# Reviewing a nanobody interface on a nuclear transport factor 2 family protein

This site asks a binder to handle greasy and polar surfaces at close quarters. Aromatic and aliphatic side chains lie among charged groups and exposed backbone, so covering the former risks stripping water from the latter without supplying a new partner. The target is a nuclear transport factor 2 family protein from a Chloroflexota bacterium, possibly a single domain of it, and the binder is a nanobody.

Target sequence: MPIDEQELIDLQNDWMDAWQRQDRARLEVILAPEFTLTSARTDQLVDRAEWLRLLDAVKAESFAYSEFRIDVFGDAAVVRSRLTQVATVGDQRWDATFALTDVWIRRHGRWQVVARHSSNPPSQAFTD

Starting nanobody: EVQLVESGGGLVQAGGSLRLSCVASGITKLSLLMAWYRQPPGNERDWVATILLDLPKYADSVKGRFTVSRDNAKNTLYLQMNSLEPEDTATYYCWDALNKIWGQGTLVTVSS

Structure prediction before any mutation:
Amino acid sequence: MPIDEQELIDLQNDWMDAWQRQDRARLEVILAPEFTLTSARTDQLVDRAEWLRLLDAVKAESFAYSEFRIDVFGDAAVVRSRLTQVATVGDQRWDATFALTDVWIRRHGRWQVVARHSSNPPSQAFTD
Amino acid sequence: EVQLVESGGGLVQAGGSLRLSCVASGITKLSLLMAWYRQPPGNERDWVATILLDLPKYADSVKGRFTVSRDNAKNTLYLQMNSLEPEDTATYYCWDALNKIWGQGTLVTVSS
């Protein structure tokens, strides 16, 4: 596996590990200042500050990435994956699987994620 | 000051429909984590539905009958309630889980 692809896989896992530990400082290293997120059922653009407000409200209990496809274009990369997550939100357990596209940029020798698009696989959004 | 104001409650016959609205003011955009709760007369407040960004989750008692949605351009959270039953009679509350703010409630009465 190319070194950049393995580094990006490691960073994808570090992102969720940092979320699970509620490590805001690490998240702010992984997430670029201009990070934005969109999802399949809304055209709302969510910025880094808004996304990080969920840190205390969404407790990641467990997670697993799979189906990685990584395309590196010099200092830019597109990472596609599937994420299965169990989280606690308020008093409720949330089990979800997401199809993800993440755009990473390498600056000053390190990768940061600048965009995530999150969608739900068919039928999974409505199984709860 | 940030406020949530529910509207759309009222009296409806069993089997009918209502759409509740929750308008946020004093804030420029709805929180990413919003919920609906209800308090039946003489009972504790029960969870009805949550929406996290665009992902909904429902209490078992309302699945298939109720739909939560958001219109971010209008700073409004909706609850579409179909196939209403007398047991749905309650005061319905909007909850902003990130700002920790309750609305004042809107009464829904379902007659048999």

Residues are numbered sequentially along each chain, not by an antibody convention. All structures and all shifts in binding come from computation, and no measurement confirms them. Each round is built on and compared with the incumbent, the best design up to that point.

## CDR2 and the target's Ser39 region

Round 1 applies L53D to the starting design, replacing a CDR2 leucine that rests against the target's Ser39. The swap is predicted to be severely damaging. The aspartate hydrogen bonds to target Ser39 and Thr42, but binder Leu52 loses contact with target Leu54 and Val58, and binder Lys29 stops lying against target Glu50. The new bonds probably cannot repay the cost of partly burying a charge and unsettling the nearby packing.

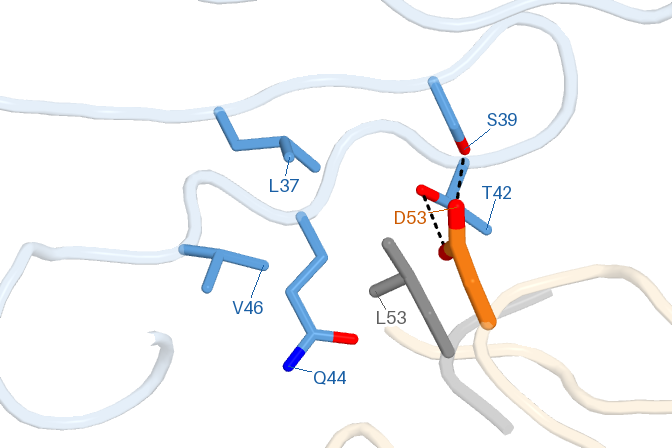
L53D near target Leu37, Ser39, Thr42 and Val46, with the old side chain gray, the new one orange and target residues blue. Throughout, dashed lines are the polar contacts of just the one model drawn; the discussion ignores those that don't recur across predictions.

Round 2 tries D54Q. This CDR2 aspartate hydrogen bonds to the target's Ser39 and Arg41 backbone, and also leans on Arg41. Computed binding holds level, and the incumbent stays. Glutamine gives up those bonds and lies against target Arg41 and Thr42, suggesting that the bonds are replaceable.

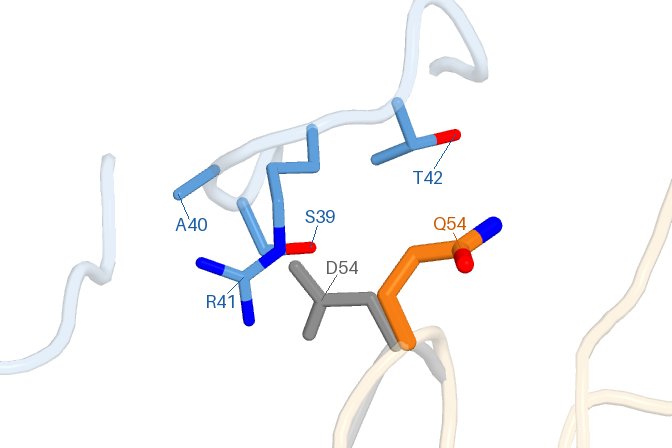
D54Q beside target Ser39, Ala40, Arg41 and Thr42.

## The CDRs along the Val89 strand and the helix

Round 3 makes A97Y at a CDR3 alanine with no persistent target contact. The swap is predicted to boost binding, and this design becomes the incumbent. Tyrosine covers target Val89 and hydrogen bonds to target Gln92, which also gains a bond from binder Thr50, although binder Leu52 leaves target Val58. The ring likely helps by reaching nonpolar surface that alanine is too short to cover.

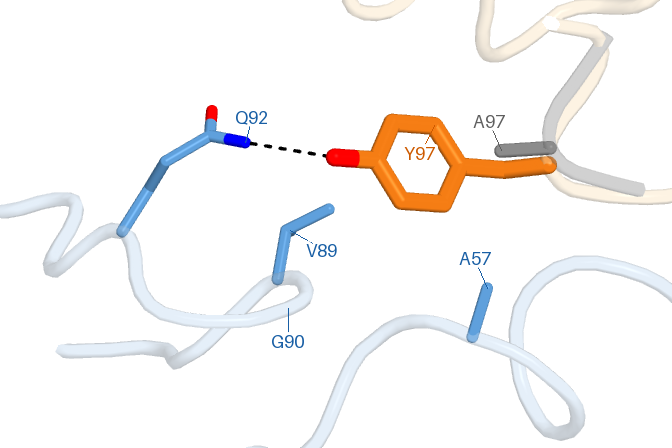
A97Y with target Ala57, Val89, Gly90 and Gln92.

Round 4 combines L52D and L98Q. Leu52 in CDR2 touches the target's Leu54 and Trp94, while Leu98 in CDR3 touches target Arg53 and Leu54 and bonds to Arg53 through its backbone. Computed binding goes down sharply, so both swaps are dropped. The aspartate keeps only Trp94 and the glutamine only Leu54, while binder Asp54 gains a bond to the target's Thr42 backbone. Polar groups on greasy surface are a plausible cause, but this round cannot divide the blame.

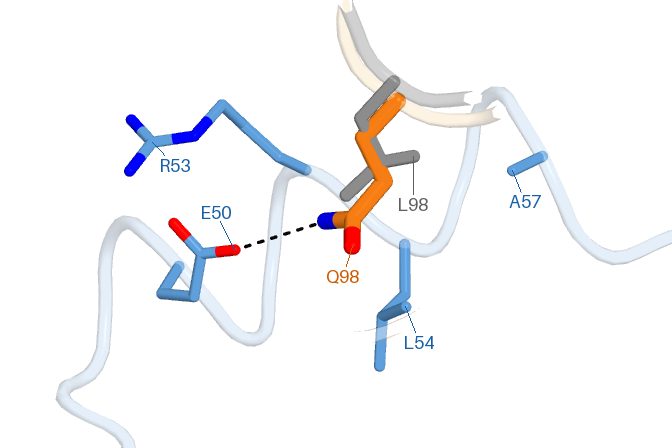
L98Q with target Glu50, Arg53, Leu54 and Ala57.

Round 5 pairs L33V with P56T. Leu33 in CDR1 contacts the target's Val89, and Pro56 in CDR2 only grazes target Trp94. Together the swaps are predicted to be advantageous, and both join Tyr97 in the incumbent. Valine meets target Ala57, while threonine remains marginal. Binder Tyr97 extends to target Gly90, and binder Asp54 and Lys100 bond to the backbones of target Ala40 and Asp56, respectively. Binder Leu52 and Leu98 lose target Leu54, and binder Asn99 loses its bond to target Arg53. The interface seems to reseat itself, and neither swap can take the credit alone.

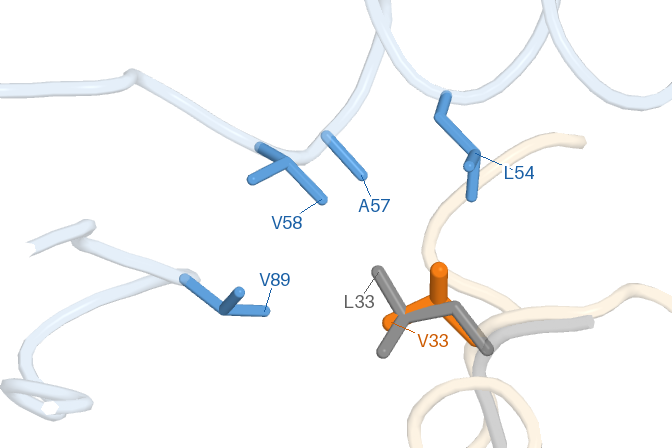
L33V among target Leu54, Ala57, Val58 and Val89.

Round 6 introduces L55Q and Y97F. Leu55 in CDR2 lies on the target's Trp94 and Phe98, and binder Tyr97 covers target Val89 and Gly90 while bonding to Gln92. The pair is predicted to be tolerated, without displacing the incumbent. Glutamine keeps both aromatic neighbors and adds a hydrogen bond to target Asn120. Phenylalanine keeps the ring contacts but cannot bond to Gln92. Preserved packing may explain the even result.

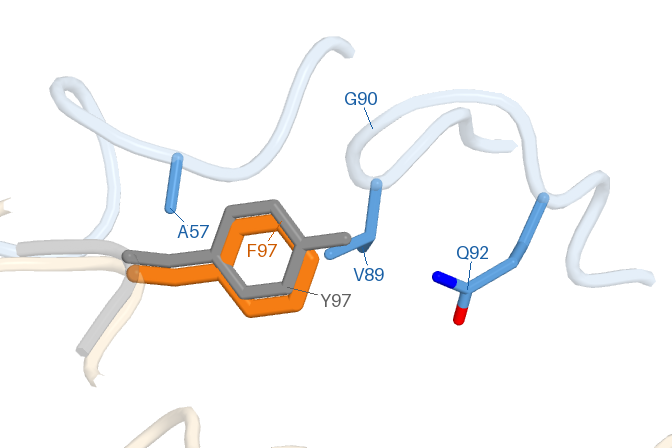
Y97F with target Ala57, Val89, Gly90 and Gln92.

## Around the target's Trp94, Arg41 and Arg53

Round 7 tests K57M. This CDR2 lysine stretches along the target's Gln92 and Trp94 and hydrogen bonds to the backbone of target Arg93. The swap is predicted to diminish binding and is not kept. Methionine retains only Trp94. Elsewhere, binder Val33 leaves target Ala57, binder Thr50 leaves Trp94, and binder Lys100 loses its bond to target Asp56. Methionine has a similar reach but no amine, so the lysine's polar tip probably helps hold this edge in place.

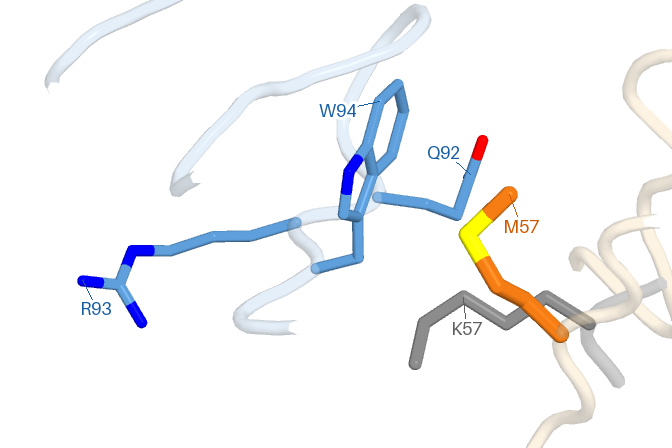
K57M alongside target Gln92, Arg93 and Trp94.

Round 8 joins D54Q with N99E. Binder Asp54 now bonds to the target's Ser39 and the Ala40 and Arg41 backbone, and touches Arg41 and Thr42. Asn99 in CDR3 merely brushes target Arg53. Computed binding is essentially unchanged, and the incumbent stands. Glutamine bonds to target Ser39, Ser118 and Asn120, and glutamate forms a salt bridge with Arg53, while binder Val33 loses target Ala57. One polar network appears to substitute for another.

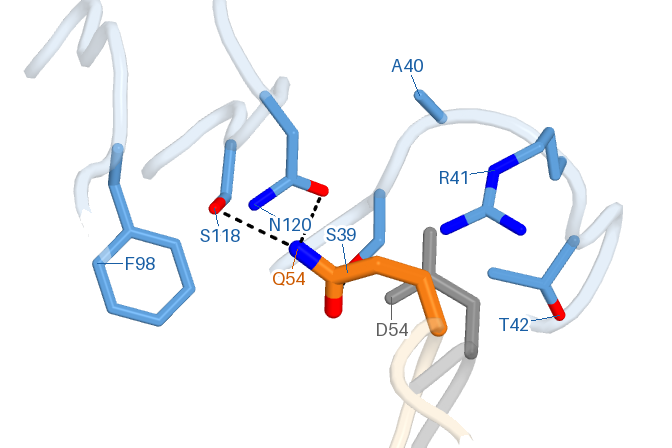
D54Q with target Ser39, Arg41, Ser118 and Asn120.

Round 9 couples Y97F with N99D, changing the binder tyrosine that meets target Val89, Gly90 and Gln92 and the asparagine that skims target Arg53. The predicted effect is neutral, so neither is adopted. The ring contacts survive without the Gln92 bond, aspartate pairs with Arg53, and binder Leu98 reaches target Asp56 and Ala57. A salt bridge here may earn little because water already satisfies both charges well.

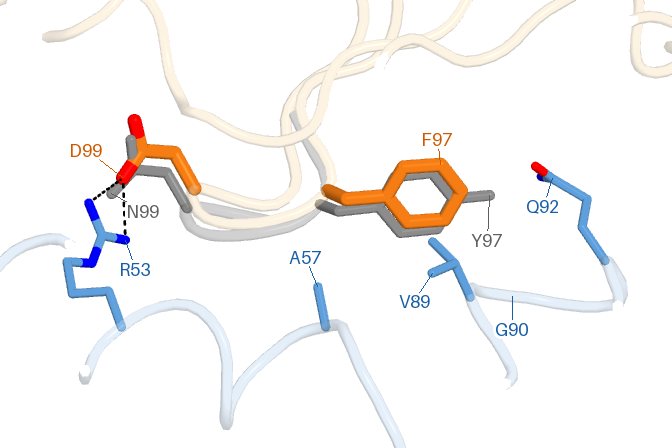
Y97F and N99D with target Arg53, Val89, Gly90 and Gln92.

Round 10 makes L52V and L55M. Both binder leucines touch the target's Trp94, with Leu52 also on Val58 and Leu55 also on Phe98. These swaps are predicted to be tolerated, and the incumbent remains. Valine holds only Trp94 and methionine only Phe98. Each aromatic residue still has a nonpolar partner, which may be enough.

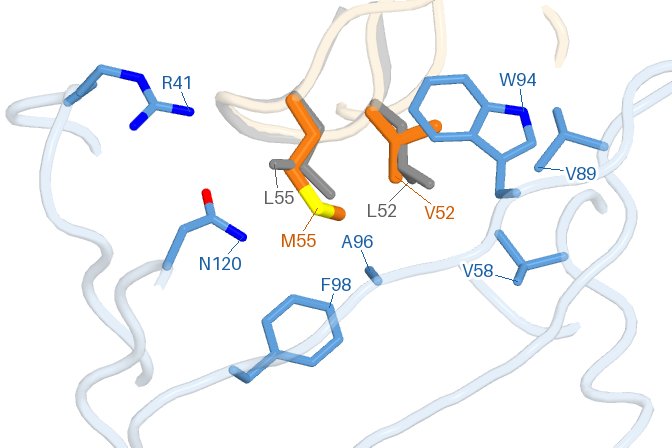
L52V and L55M near target Val58, Trp94 and Phe98.

Round 11 tries L98F, at the CDR3 leucine that lies against the target's Arg53 and bonds to it through the backbone. Computed binding scarcely moves, leaving the incumbent in place. Phenylalanine preserves both interactions and adds target Leu54 and Ala57. The contacts do not explain why this wider coverage brings no predicted gain.

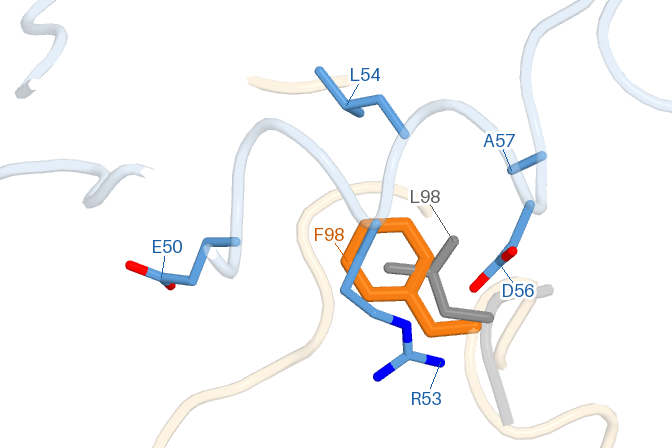
L98F against target Arg53, Leu54 and Ala57.

## CDR2 and its neighbors across the site

Round 12 makes L53I, where the binder's leucine now has only a faint contact with target Val46. The swap is predicted to be tolerated but is not carried forward. Isoleucine lightly brushes target Leu37, Ser39, Val46 and Leu54. Set beside round 1, this suggests that nonpolar character matters more than exact shape in these largely greasy surroundings.

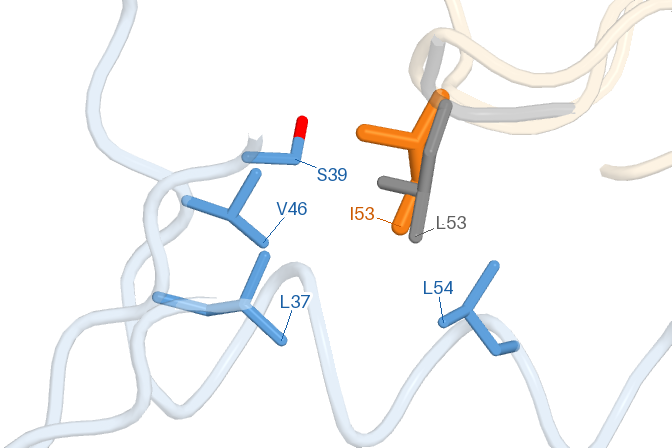
L53I among target Leu37, Ser39, Val46 and Leu54.

Round 13 applies T56D to the CDR2 threonine at the fringe of the target's Trp94. Predicted binding stays about the same, as does the incumbent. The binder's new aspartate forms a salt bridge with target Arg41, but such a peripheral ion pair probably just offsets the hydration it displaces.

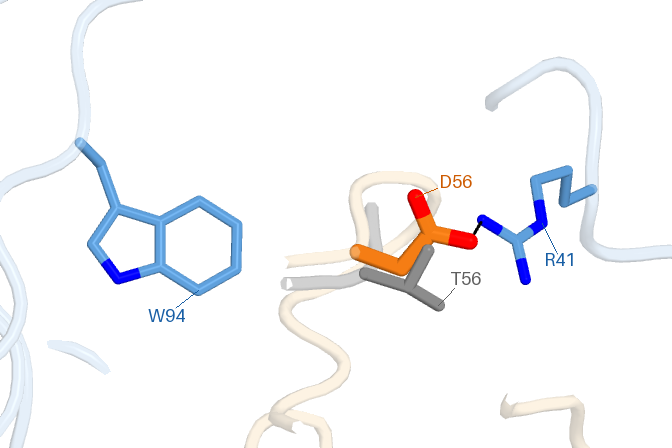
T56D with target Arg41 and Trp94.

Round 14 combines T50I and L55I in CDR2. Thr50 bonds to the target's Gln92 and touches Trp94, while Leu55 contacts target Trp94 and Phe98. The combination is predicted to be damaging and is set aside. Ile50 meets target Val89 and Trp94 without the Gln92 bond, and Ile55 keeps the leucine's partners. Binder Tyr97 also loses its Gln92 bond, and binder Val33 and Lys100 release target Ala57 and Asp56. Losing the threonine hydroxyl is a reasonable suspect, though isoleucine's branching at position 55 could also contribute.

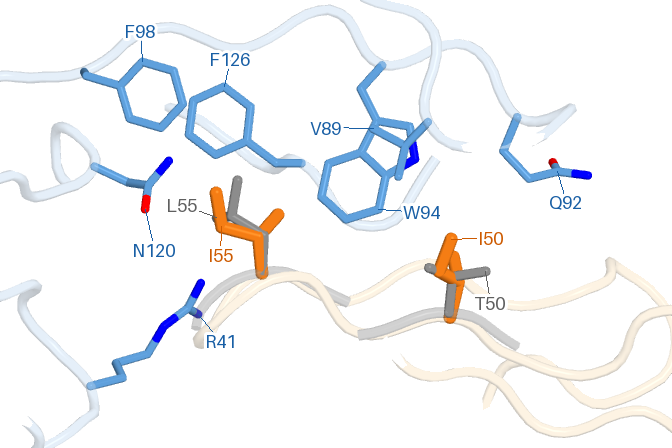
T50I and L55I near target Val89, Gln92, Trp94 and Phe98.

Round 15 tests T56A, again at the binder threonine that grazes target Trp94. Computed binding shows no real change, and the incumbent holds. Alanine is equally peripheral, and binder Lys57 gains contact with target Arg93. The threonine's hydroxyl seems dispensable.

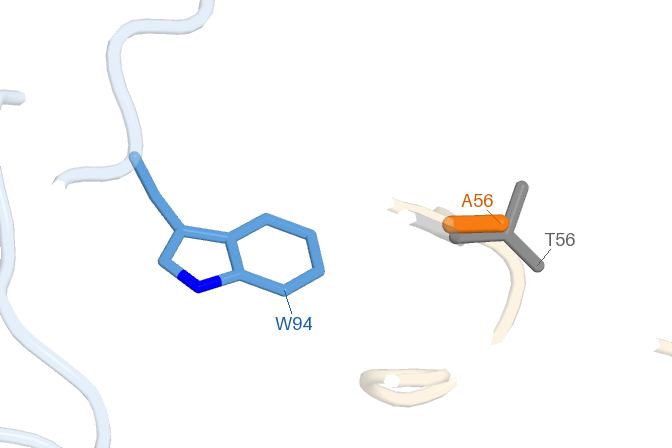
T56A beside target Trp94.

## The Gln92–Trp94 edge and the adjoining nonpolar patch

Round 16 makes Y97F alone, at the binder tyrosine that covers target Val89 and Gly90 and bonds to Gln92. The swap is predicted to be tolerated, and the incumbent keeps its tyrosine. Phenylalanine maintains the packing without the hydrogen bond. This points to the ring, more than the hydroxyl, as the source of the predicted gain in round 3.

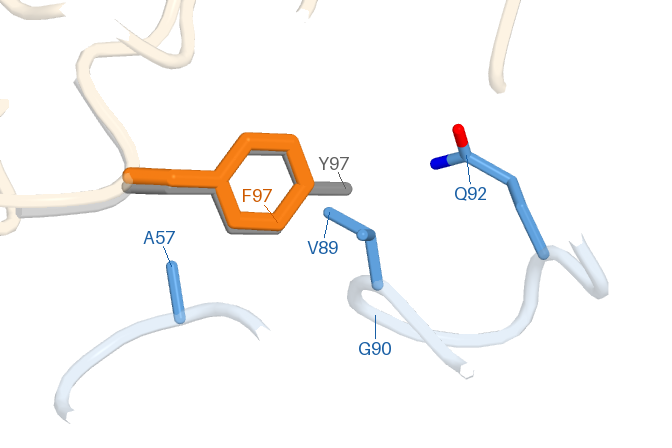
Y97F next to target Val89, Gly90 and Gln92.

Round 17 tries T56L at the binder threonine that skirts target Trp94. Predicted binding is level, so the swap is left behind. Leucine hardly reaches Trp94 either, while binder Asn99 regains its bond to target Arg53. With acidic, small and greasy replacements all behaving alike, position 56 probably faces mostly solvent.

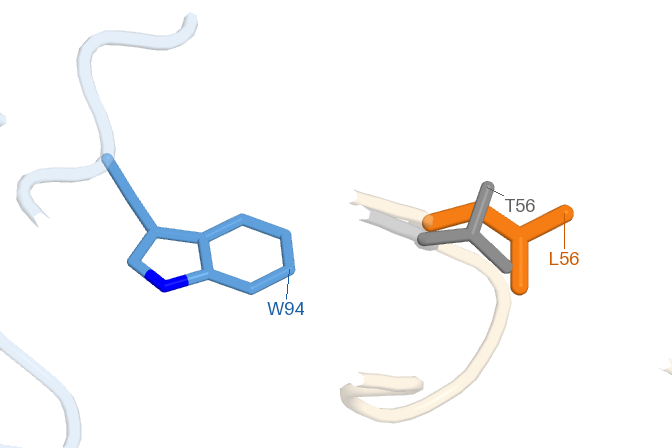
T56L beside target Trp94.

Round 18 pairs L32V with L52F. Leu32 in CDR1 sits against the target's Val46, Glu50 and Leu54, and binder Leu52 against target Val58 and Trp94. Computed binding goes down, and the incumbent is retained. Valine trades Val46 and Leu54 for target Gln44 and a backbone bond to Glu50, while phenylalanine adds Leu54 to the leucine's contacts. Binder Lys29 loses its salt bridge with Glu50, and binder Val33 leaves target Ala57. A shorter side chain at 32, a bulkier one at 52, or both may shift CDR1 out of position.

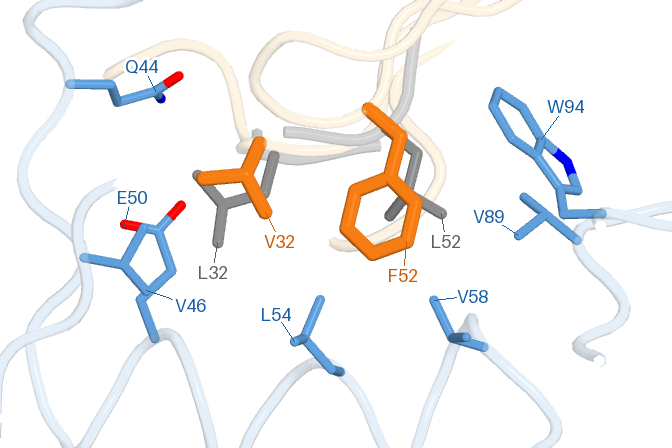
L32V and L52F among target Val46, Glu50, Leu54, Val58 and Trp94.

Round 19 makes L52D alone, replacing the binder leucine between target Val58 and Trp94. The swap is predicted to diminish binding greatly and is discarded. Aspartate retains only Trp94, and neighboring binder Asp54 loses its bonds to the target's Ala40 and Arg41 backbone. An unpaired charge in a nonpolar patch is the likely problem, and it could by itself account for round 4.

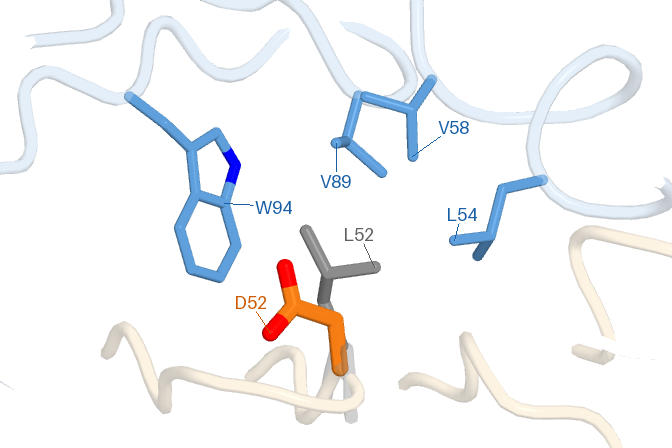
L52D with target Leu54, Val58, Val89 and Trp94.

## The resulting interface

The best design overall is the incumbent from round 5, carrying L33V, P56T and A97Y. It is predicted to bind far better than the starting nanobody, and its interface is modelled with confidence.

Final nanobody: EVQLVESGGGLVQAGGSLRLSCVASGITKLSLVMAWYRQPPGNERDWVATILLDLTKYADSVKGRFTVSRDNAKNTLYLQMNSLEPEDTATYYCWDYLNKIWGQGTLVTVSS

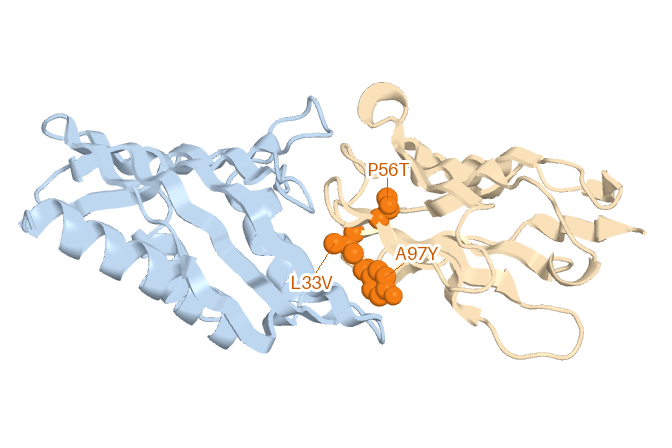
The final complex, with the target pale blue, the binder pale orange and side chains that differ from the start as orange spheres.

## What this target wants

The predictions favor an aromatic ring at binder position 97 over target Val89 and Gly90, with tyrosine and phenylalanine serving about equally. They favor an aliphatic residue at binder position 52 against target Trp94, another at 53, and Lys57 reaching the target's Arg93 backbone. Val33 and Thr56 are supported as a pair, though position 56 accepts varied side chains. Binder Thr50 at target Gln92 and binder Leu32 near target Val46 and Leu54 are worth keeping, with the caution that each is replaced only alongside another swap.

There is more freedom elsewhere on the binder. Position 54 accepts aspartate or glutamine near target Ser39, and position 98 accepts leucine or phenylalanine at target Arg53. In paired swaps, position 55 accepts methionine or glutamine against target Phe98. Added salt bridges to target Arg41 or Arg53 bring no predicted advantage. Above all, the predictions argue against aspartate at binder positions 52 and 53, and against giving up the amine of binder Lys57.